# Designing a minibinder against an archaeal glutaredoxin domain-containing protein

The target was a glutaredoxin domain-containing protein from Archaea.

Target sequence: MDVTIYTKKDCDRCKAMKEFLNKYDISYTEKDIMNPEVGSELVKNDYITEHFCDENECIVITPVINIDGKWMYKEFFGINGFAEYRAKRFFNIG

Starting binder sequence: GPLSPEEAEEREAREELREFLALLAPLERMLREEPSPEGAAAARRLRARLRELPKIDARVLRWATRSARSLPPEEALEFMQQTYEILKRDSQ

Co-folded model of the target and the binder:
């Protein structure tokens, strides 16, 4: 399982996701969207601009999560932020 | 008459470049007051280099402008210099 998370500084949802992945020893790659190489890659992707960006195509939803080539967010987040029970279900953690 | 798709894209990109460049004047001013005249000179060089780019991506510029506004002056200049390198690479 190839997990990549795209995060930014001062992002509580990003912190919660990383804490979960670390707690259950799930390996992941972290990329900072404030790195211009990373941010430029994301905003060139139509799926990202449609689902993770505002009307000016600026990224407003973080973390952006890619697992095995699939972009994800609501598998782990709900109205109140990080949903640990959803994450446990996704990773099949009892 | 109405612009071709290519002309409209170019106009939009130049408008976004204008917004990105507008960040440099206040940065140059702030860096001039700090003990590093090198930073102010770097900002001036960056302005000239950005104006010389033949093709630019408006999506990258919109994101970069938003992002640079959130940074302290020294970090903003470095971010903008790194953005220039990506724009330069993409323009070739």

All structures and changes in binding were predicted by computation, and none was confirmed by measurement.

## The surfaces facing target M34, P36 and E57

Trial 1 introduced L71M+Q82M+I86A, which, per the model, probably lowered affinity. In the starting binder, the first parent sequence, L71 lay against target M34, Q82 against target P36, and I86 across target P36, E37 and S40. The variant could not be placed reliably. Alanine may have left too little nonpolar surface at position 86, but its effect was not isolated.

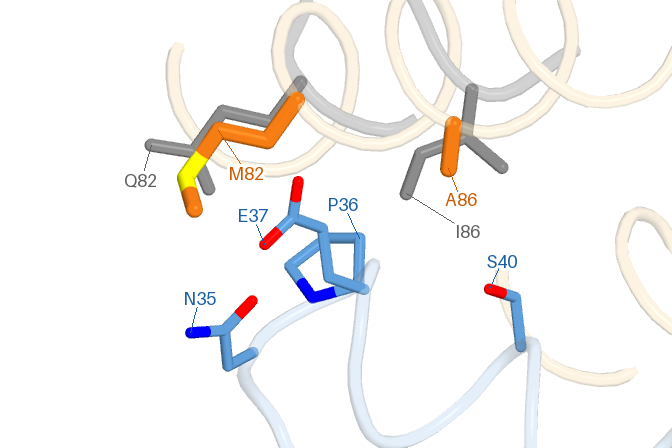
Binder I86A and Q82M are shown near target N35, P36, E37 and S40, with old side chains gray, new ones orange and target residues blue. Only one of the repeated predictions is pictured each time, with dashes for its possible hydrogen bonds; a bond that most other predictions lack is treated as absent in the text.

For trial 2, R62Y+F79W+I86A, the predicted result was much poorer binding. Binder R62 had formed a hydrogen bond to the backbone of target N56 and a salt bridge with target E57, while binder F79 covered target M34 and P36. No dependable pose emerged. The lost charge, the larger ring and the shortened residue 86 could each have contributed.

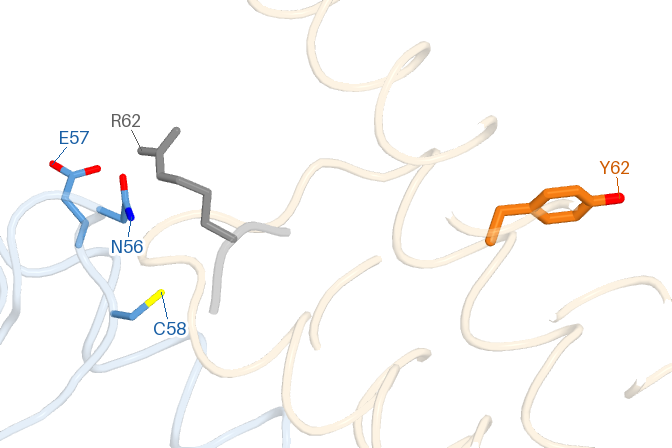
Binder R62Y is overlaid on the parent's pose beside target N56, E57 and C58.

Consider S67P, trial 3. It was predicted to hurt binding severely. Binder S67 had rested against target M34, and the variant's placement was uncertain. Proline lacks the amide hydrogen needed for helical hydrogen bonding, so it may have distorted helix 3, which carried much of the interface.

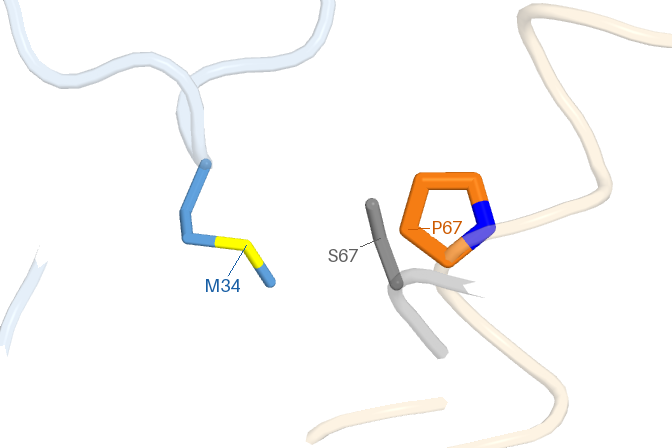
Binder S67P is overlaid on the parent's pose beside target M34.

In trial 4, the E16Q+E52Q+Q82G form was modelled as gripping the target more tightly. Binder positions 16 and 52, in helices 1 and 2, made no lasting target contact before or after. In helix 4, glycine only grazed target P36, where Q82 had packed. These contacts did not explain the gain, which could have come from removing negative charges, removing the side chain at 82, or both. All three replacements entered the parent sequence.

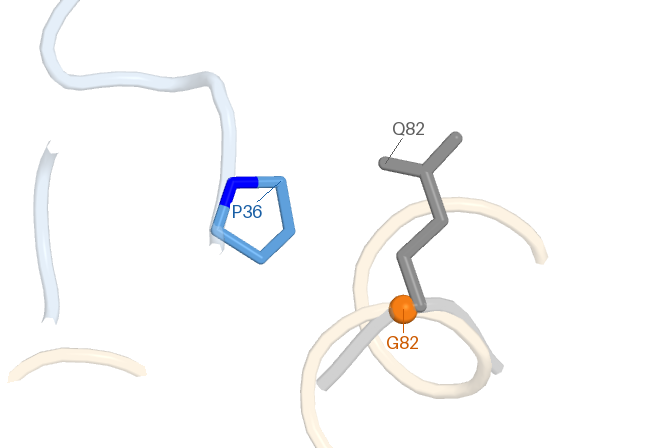
Binder Q82G is shown beside target P36.

## Helix 3 and the scaffold behind it

Against the new parent sequence, R59M in trial 5 likely lost on predicted binding. Binder R59 had lain along target K44 and hydrogen-bonded to its backbone, whereas methionine touched target T49 instead. A methionine side chain cannot donate that hydrogen bond, which may account for the loss.

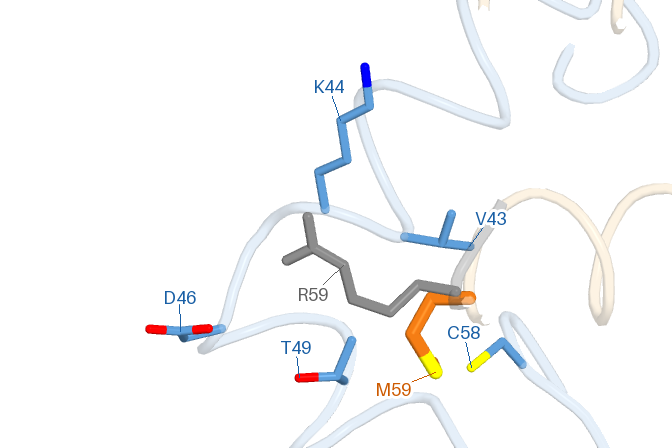
Binder R59M is shown with target V43, K44, D46, T49 and C58.

According to the model, S67I in trial 6 probably reduced affinity. Isoleucine met target M34 just as serine had, and binder R66 gained packing against target E57. Pairing a nonpolar side chain with methionine is chemically reasonable, and the contacts offered no clear explanation. Together with S67P, the result suggested that this position was sensitive to side-chain shape.

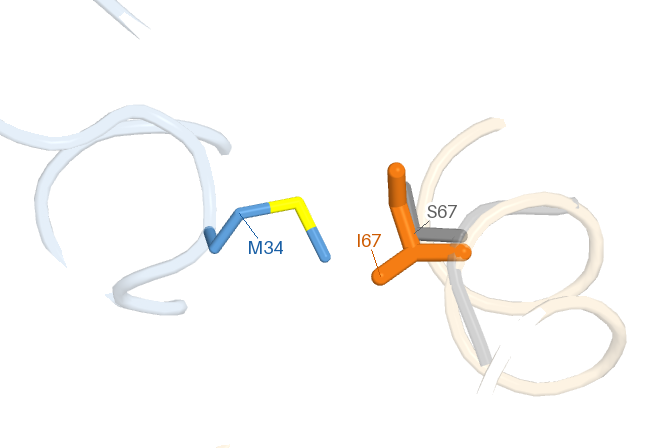
Binder S67I is shown beside target M34.

The computed verdict on trial 7, R14E, was poorer binding. Neither residue at this helix 1 position steadily touched the target. Reversing the charge might have disturbed the binder's fold or its long-range attraction to acidic target residues, but no direct contact accounted for the result.

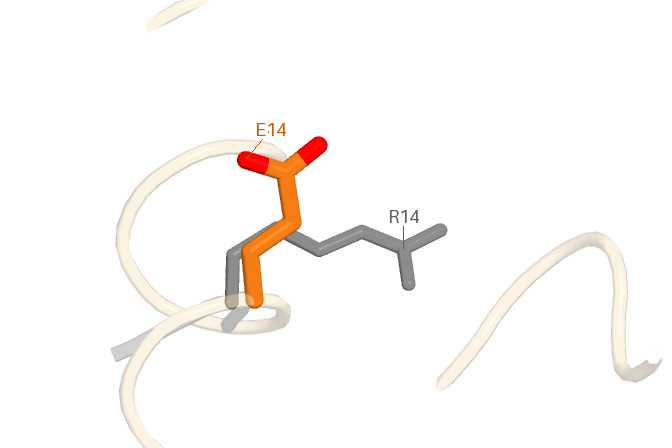
Binder R14E is shown with no target residue close enough to draw.

Take V60L, trial 8. It was expected to weaken binding. Binder V60 had sat against target S40 and K44, whereas leucine touched S40 and V43. Neighbouring binder R59 moved its backbone hydrogen bond from target K44 to V43 and now leaned on target V43 and T49. The longer side chain apparently rearranged a patch that valine had fitted better.

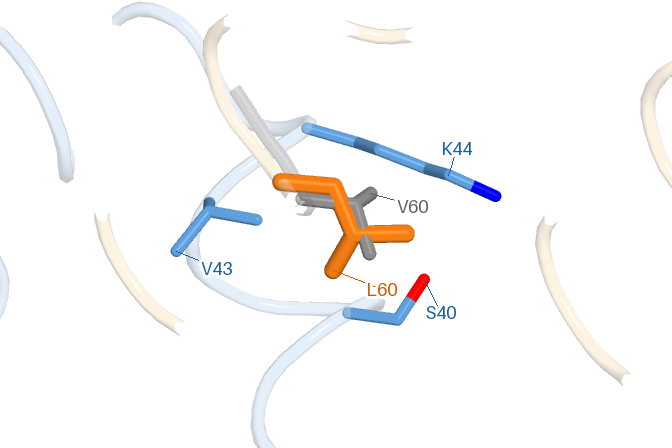
Binder V60L is shown with target S40, V43 and K44.

The W63F form, trial 9, held the target less tightly in the prediction. Binder W63 had spanned P36, G39 and V43 on a target helix and C58 and I59 on a target loop. Phenylalanine retained only G39 and V43, and binder I86 lost contact with target P36. Aromatic character alone seemed insufficient, since the smaller ring no longer bridged helix and loop.

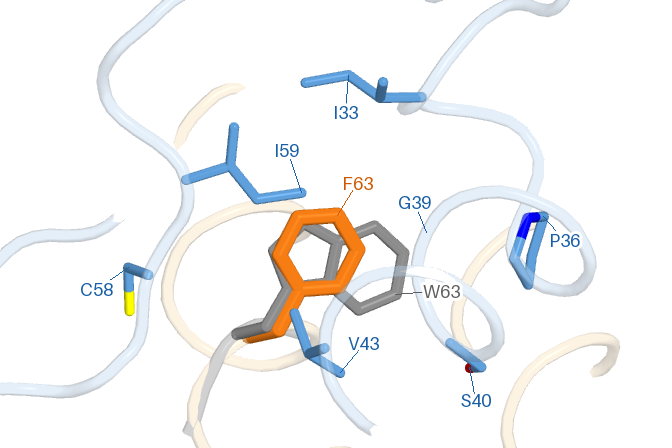
Binder W63F is shown among target I33, P36, G39, S40, V43, C58 and I59.

Compared with the parent sequence, R59K in trial 10 likely fell behind in modelled binding. Lysine gave up the hydrogen bond and packing at target K44, formed salt bridges with target D46 and E57, and lay against E57. Keeping the positive charge was therefore not enough. As with R59M, leaving K44 may have cost more than the new contacts returned.

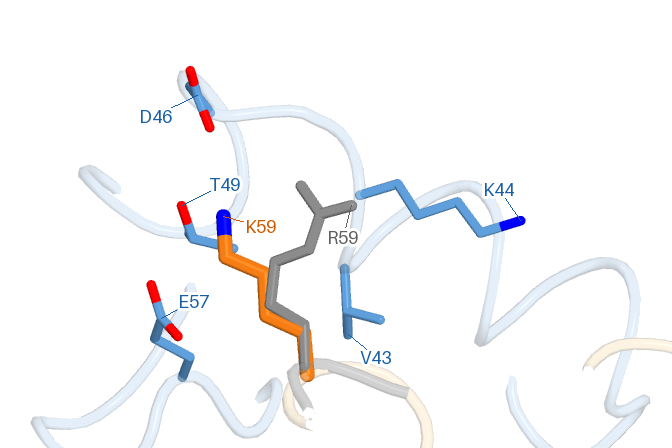
Binder R59K is shown with target V43, K44, D46, T49 and E57.

Trial 11 combined R59Y+R66K+D90Y, which by the model's estimate probably lowered affinity sharply. In the parent sequence, binder R59 engaged the backbone of target K44 while binder D90 paired with its charge. Binder R66 only brushed target N56 and E57 in that structure. The variant had no trustworthy pose. Replacing both R59 and D90 plausibly loosened the hold on K44, although the individual effects could not be separated.

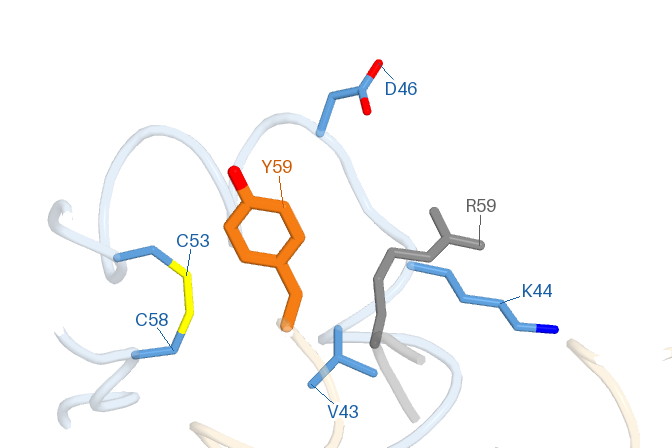
Binder R59Y is shown with target V43, K44, D46, C53 and C58.

For A40L, trial 12, the predicted result was greatly improved binding. This binder position lay in helix 2, and neither alanine nor leucine made persistent contact with the target, so direct contacts did not explain the gain. Leucine favors helices and offers more nonpolar surface, and it may have steadied the fold that presented the binding helices. A40L was carried into the parent sequence.

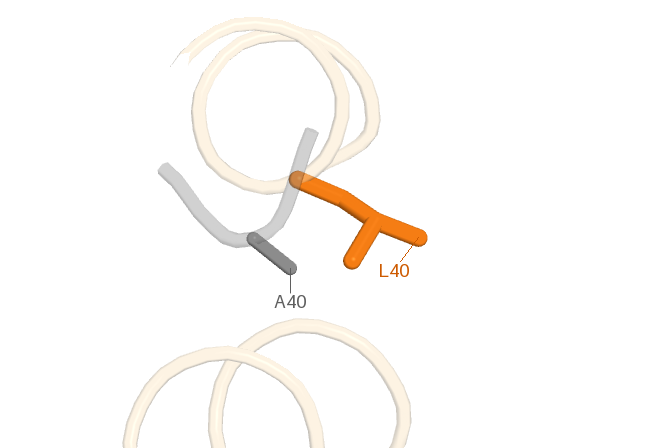
Binder A40L is shown with no target residue near enough to draw.

## The contacts around target V43, K44 and C58

Now consider V60M, trial 13. It was predicted to harm binding substantially. Methionine kept the contact with target S40 but lost K44. Binder R59 also stopped packing against target K44 and formed salt bridges with target D46 and E57, while binder W63 lost target I33 and C58. As with leucine, extra length at position 60 appeared to displace its neighbours.

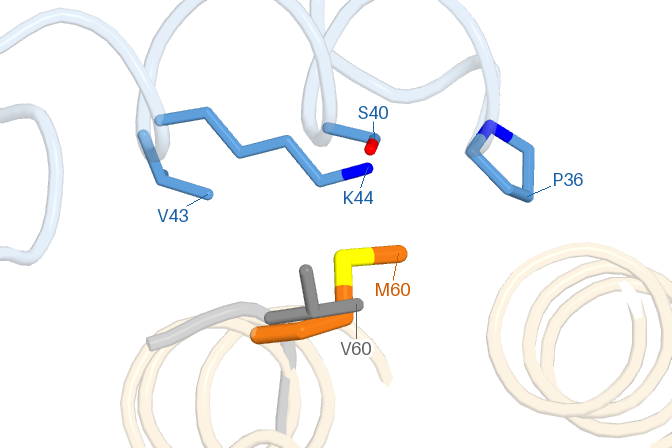
Binder V60M is shown with target P36, S40, V43 and K44.

In trial 14, the W63M+T83A+D90Q form had a far weaker computed grip. Binder W63 had contacted target I33, G39, V43, C58 and I59, binder T83 had skimmed target P36, and binder D90 had formed a salt bridge with target K44. The variant's position remained unresolved. Losing the broad ring and the negative charge were both plausible causes, the former consistent with W63F.

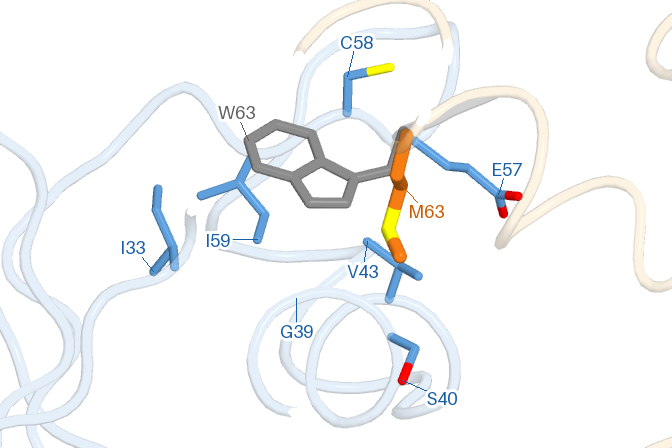
Binder W63M is overlaid on the parent's pose among target I33, G39, V43, C58 and I59.

Against the parent sequence, D57Y in trial 15 likely lost by a wide margin in predicted binding. Binder D57, in the loop before helix 3, had scarcely reached target K44. Tyrosine packed against K44, but binder R59 ceased to do so and turned toward target D46 and T49. Binder R62 also lost its hydrogen bond to target N56 and its salt bridge with target E57. The added contact seemed to come at the expense of better ones.

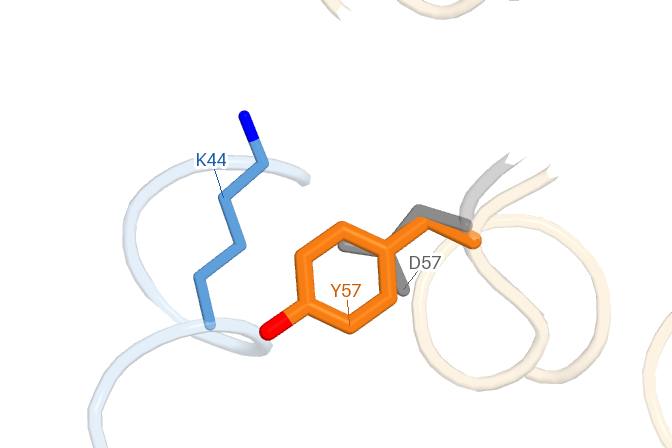
Binder D57Y is shown beside target K44.

Trial 16 introduced R62E+W63E+R66E, which in the model probably reduced affinity greatly. Binder R62 had engaged target N56 and E57, binder W63 had covered the nonpolar patch, and binder R66 had paired with target D54 while resting on C58. No reliable complex was obtained. The glutamates would presumably have repelled the acidic target loop and placed charge against a nonpolar surface.

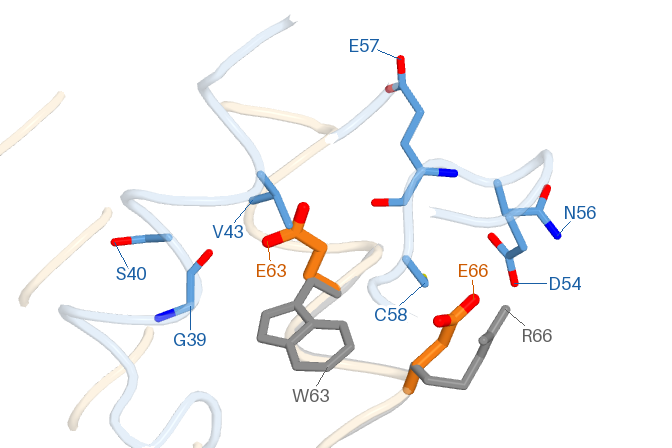
Binder W63E and R66E are overlaid on the parent's pose near target G39, V43, D54, N56, E57 and C58.

## The interface as a whole

The best design carried E16Q+A40L+E52Q+Q82G and was predicted to bind far better than the starting binder, with a confidently modelled interface.

Final binder sequence: GPLSPEEAEEREAREQLREFLALLAPLERMLREEPSPEGLAAARRLRARLRQLPKIDARVLRWATRSARSLPPEEALEFMQGTYEILKRDSQ

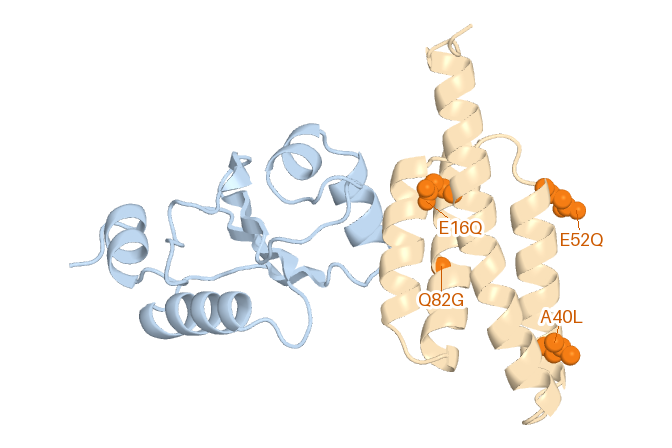
The final complex is shown with the target pale blue, the binder pale orange and the side chains that differ from the start as orange spheres.

The predictions favored an interface centred on binder helix 3. Tryptophan at 63 bridged the target's helix and loop, compact valine at 60 fitted against target S40 and K44, and arginine at 59 outperformed both lysine and methionine. Arginines at 62 and 66 complemented target E57 and D54, although they were replaced only in combinations.

Around this centre, the favored design kept serine at 67 and nonpolar L71, F79 and I86 over the patch formed by target M34 and P36. Binder R89 and D90 supplied opposite charges to target E37 and K44. Of these surrounding positions, only 67 was tested alone.

The predictions disfavored longer side chains at binder position 60, a smaller ring at 63, proline or isoleucine at 67, tyrosine at 57, glutamate at 14 and an acidic face on helix 3. They favored preserving the central contacts, with the gains coming from leucine at 40, away from the target, and from E16Q+E52Q+Q82G taken together.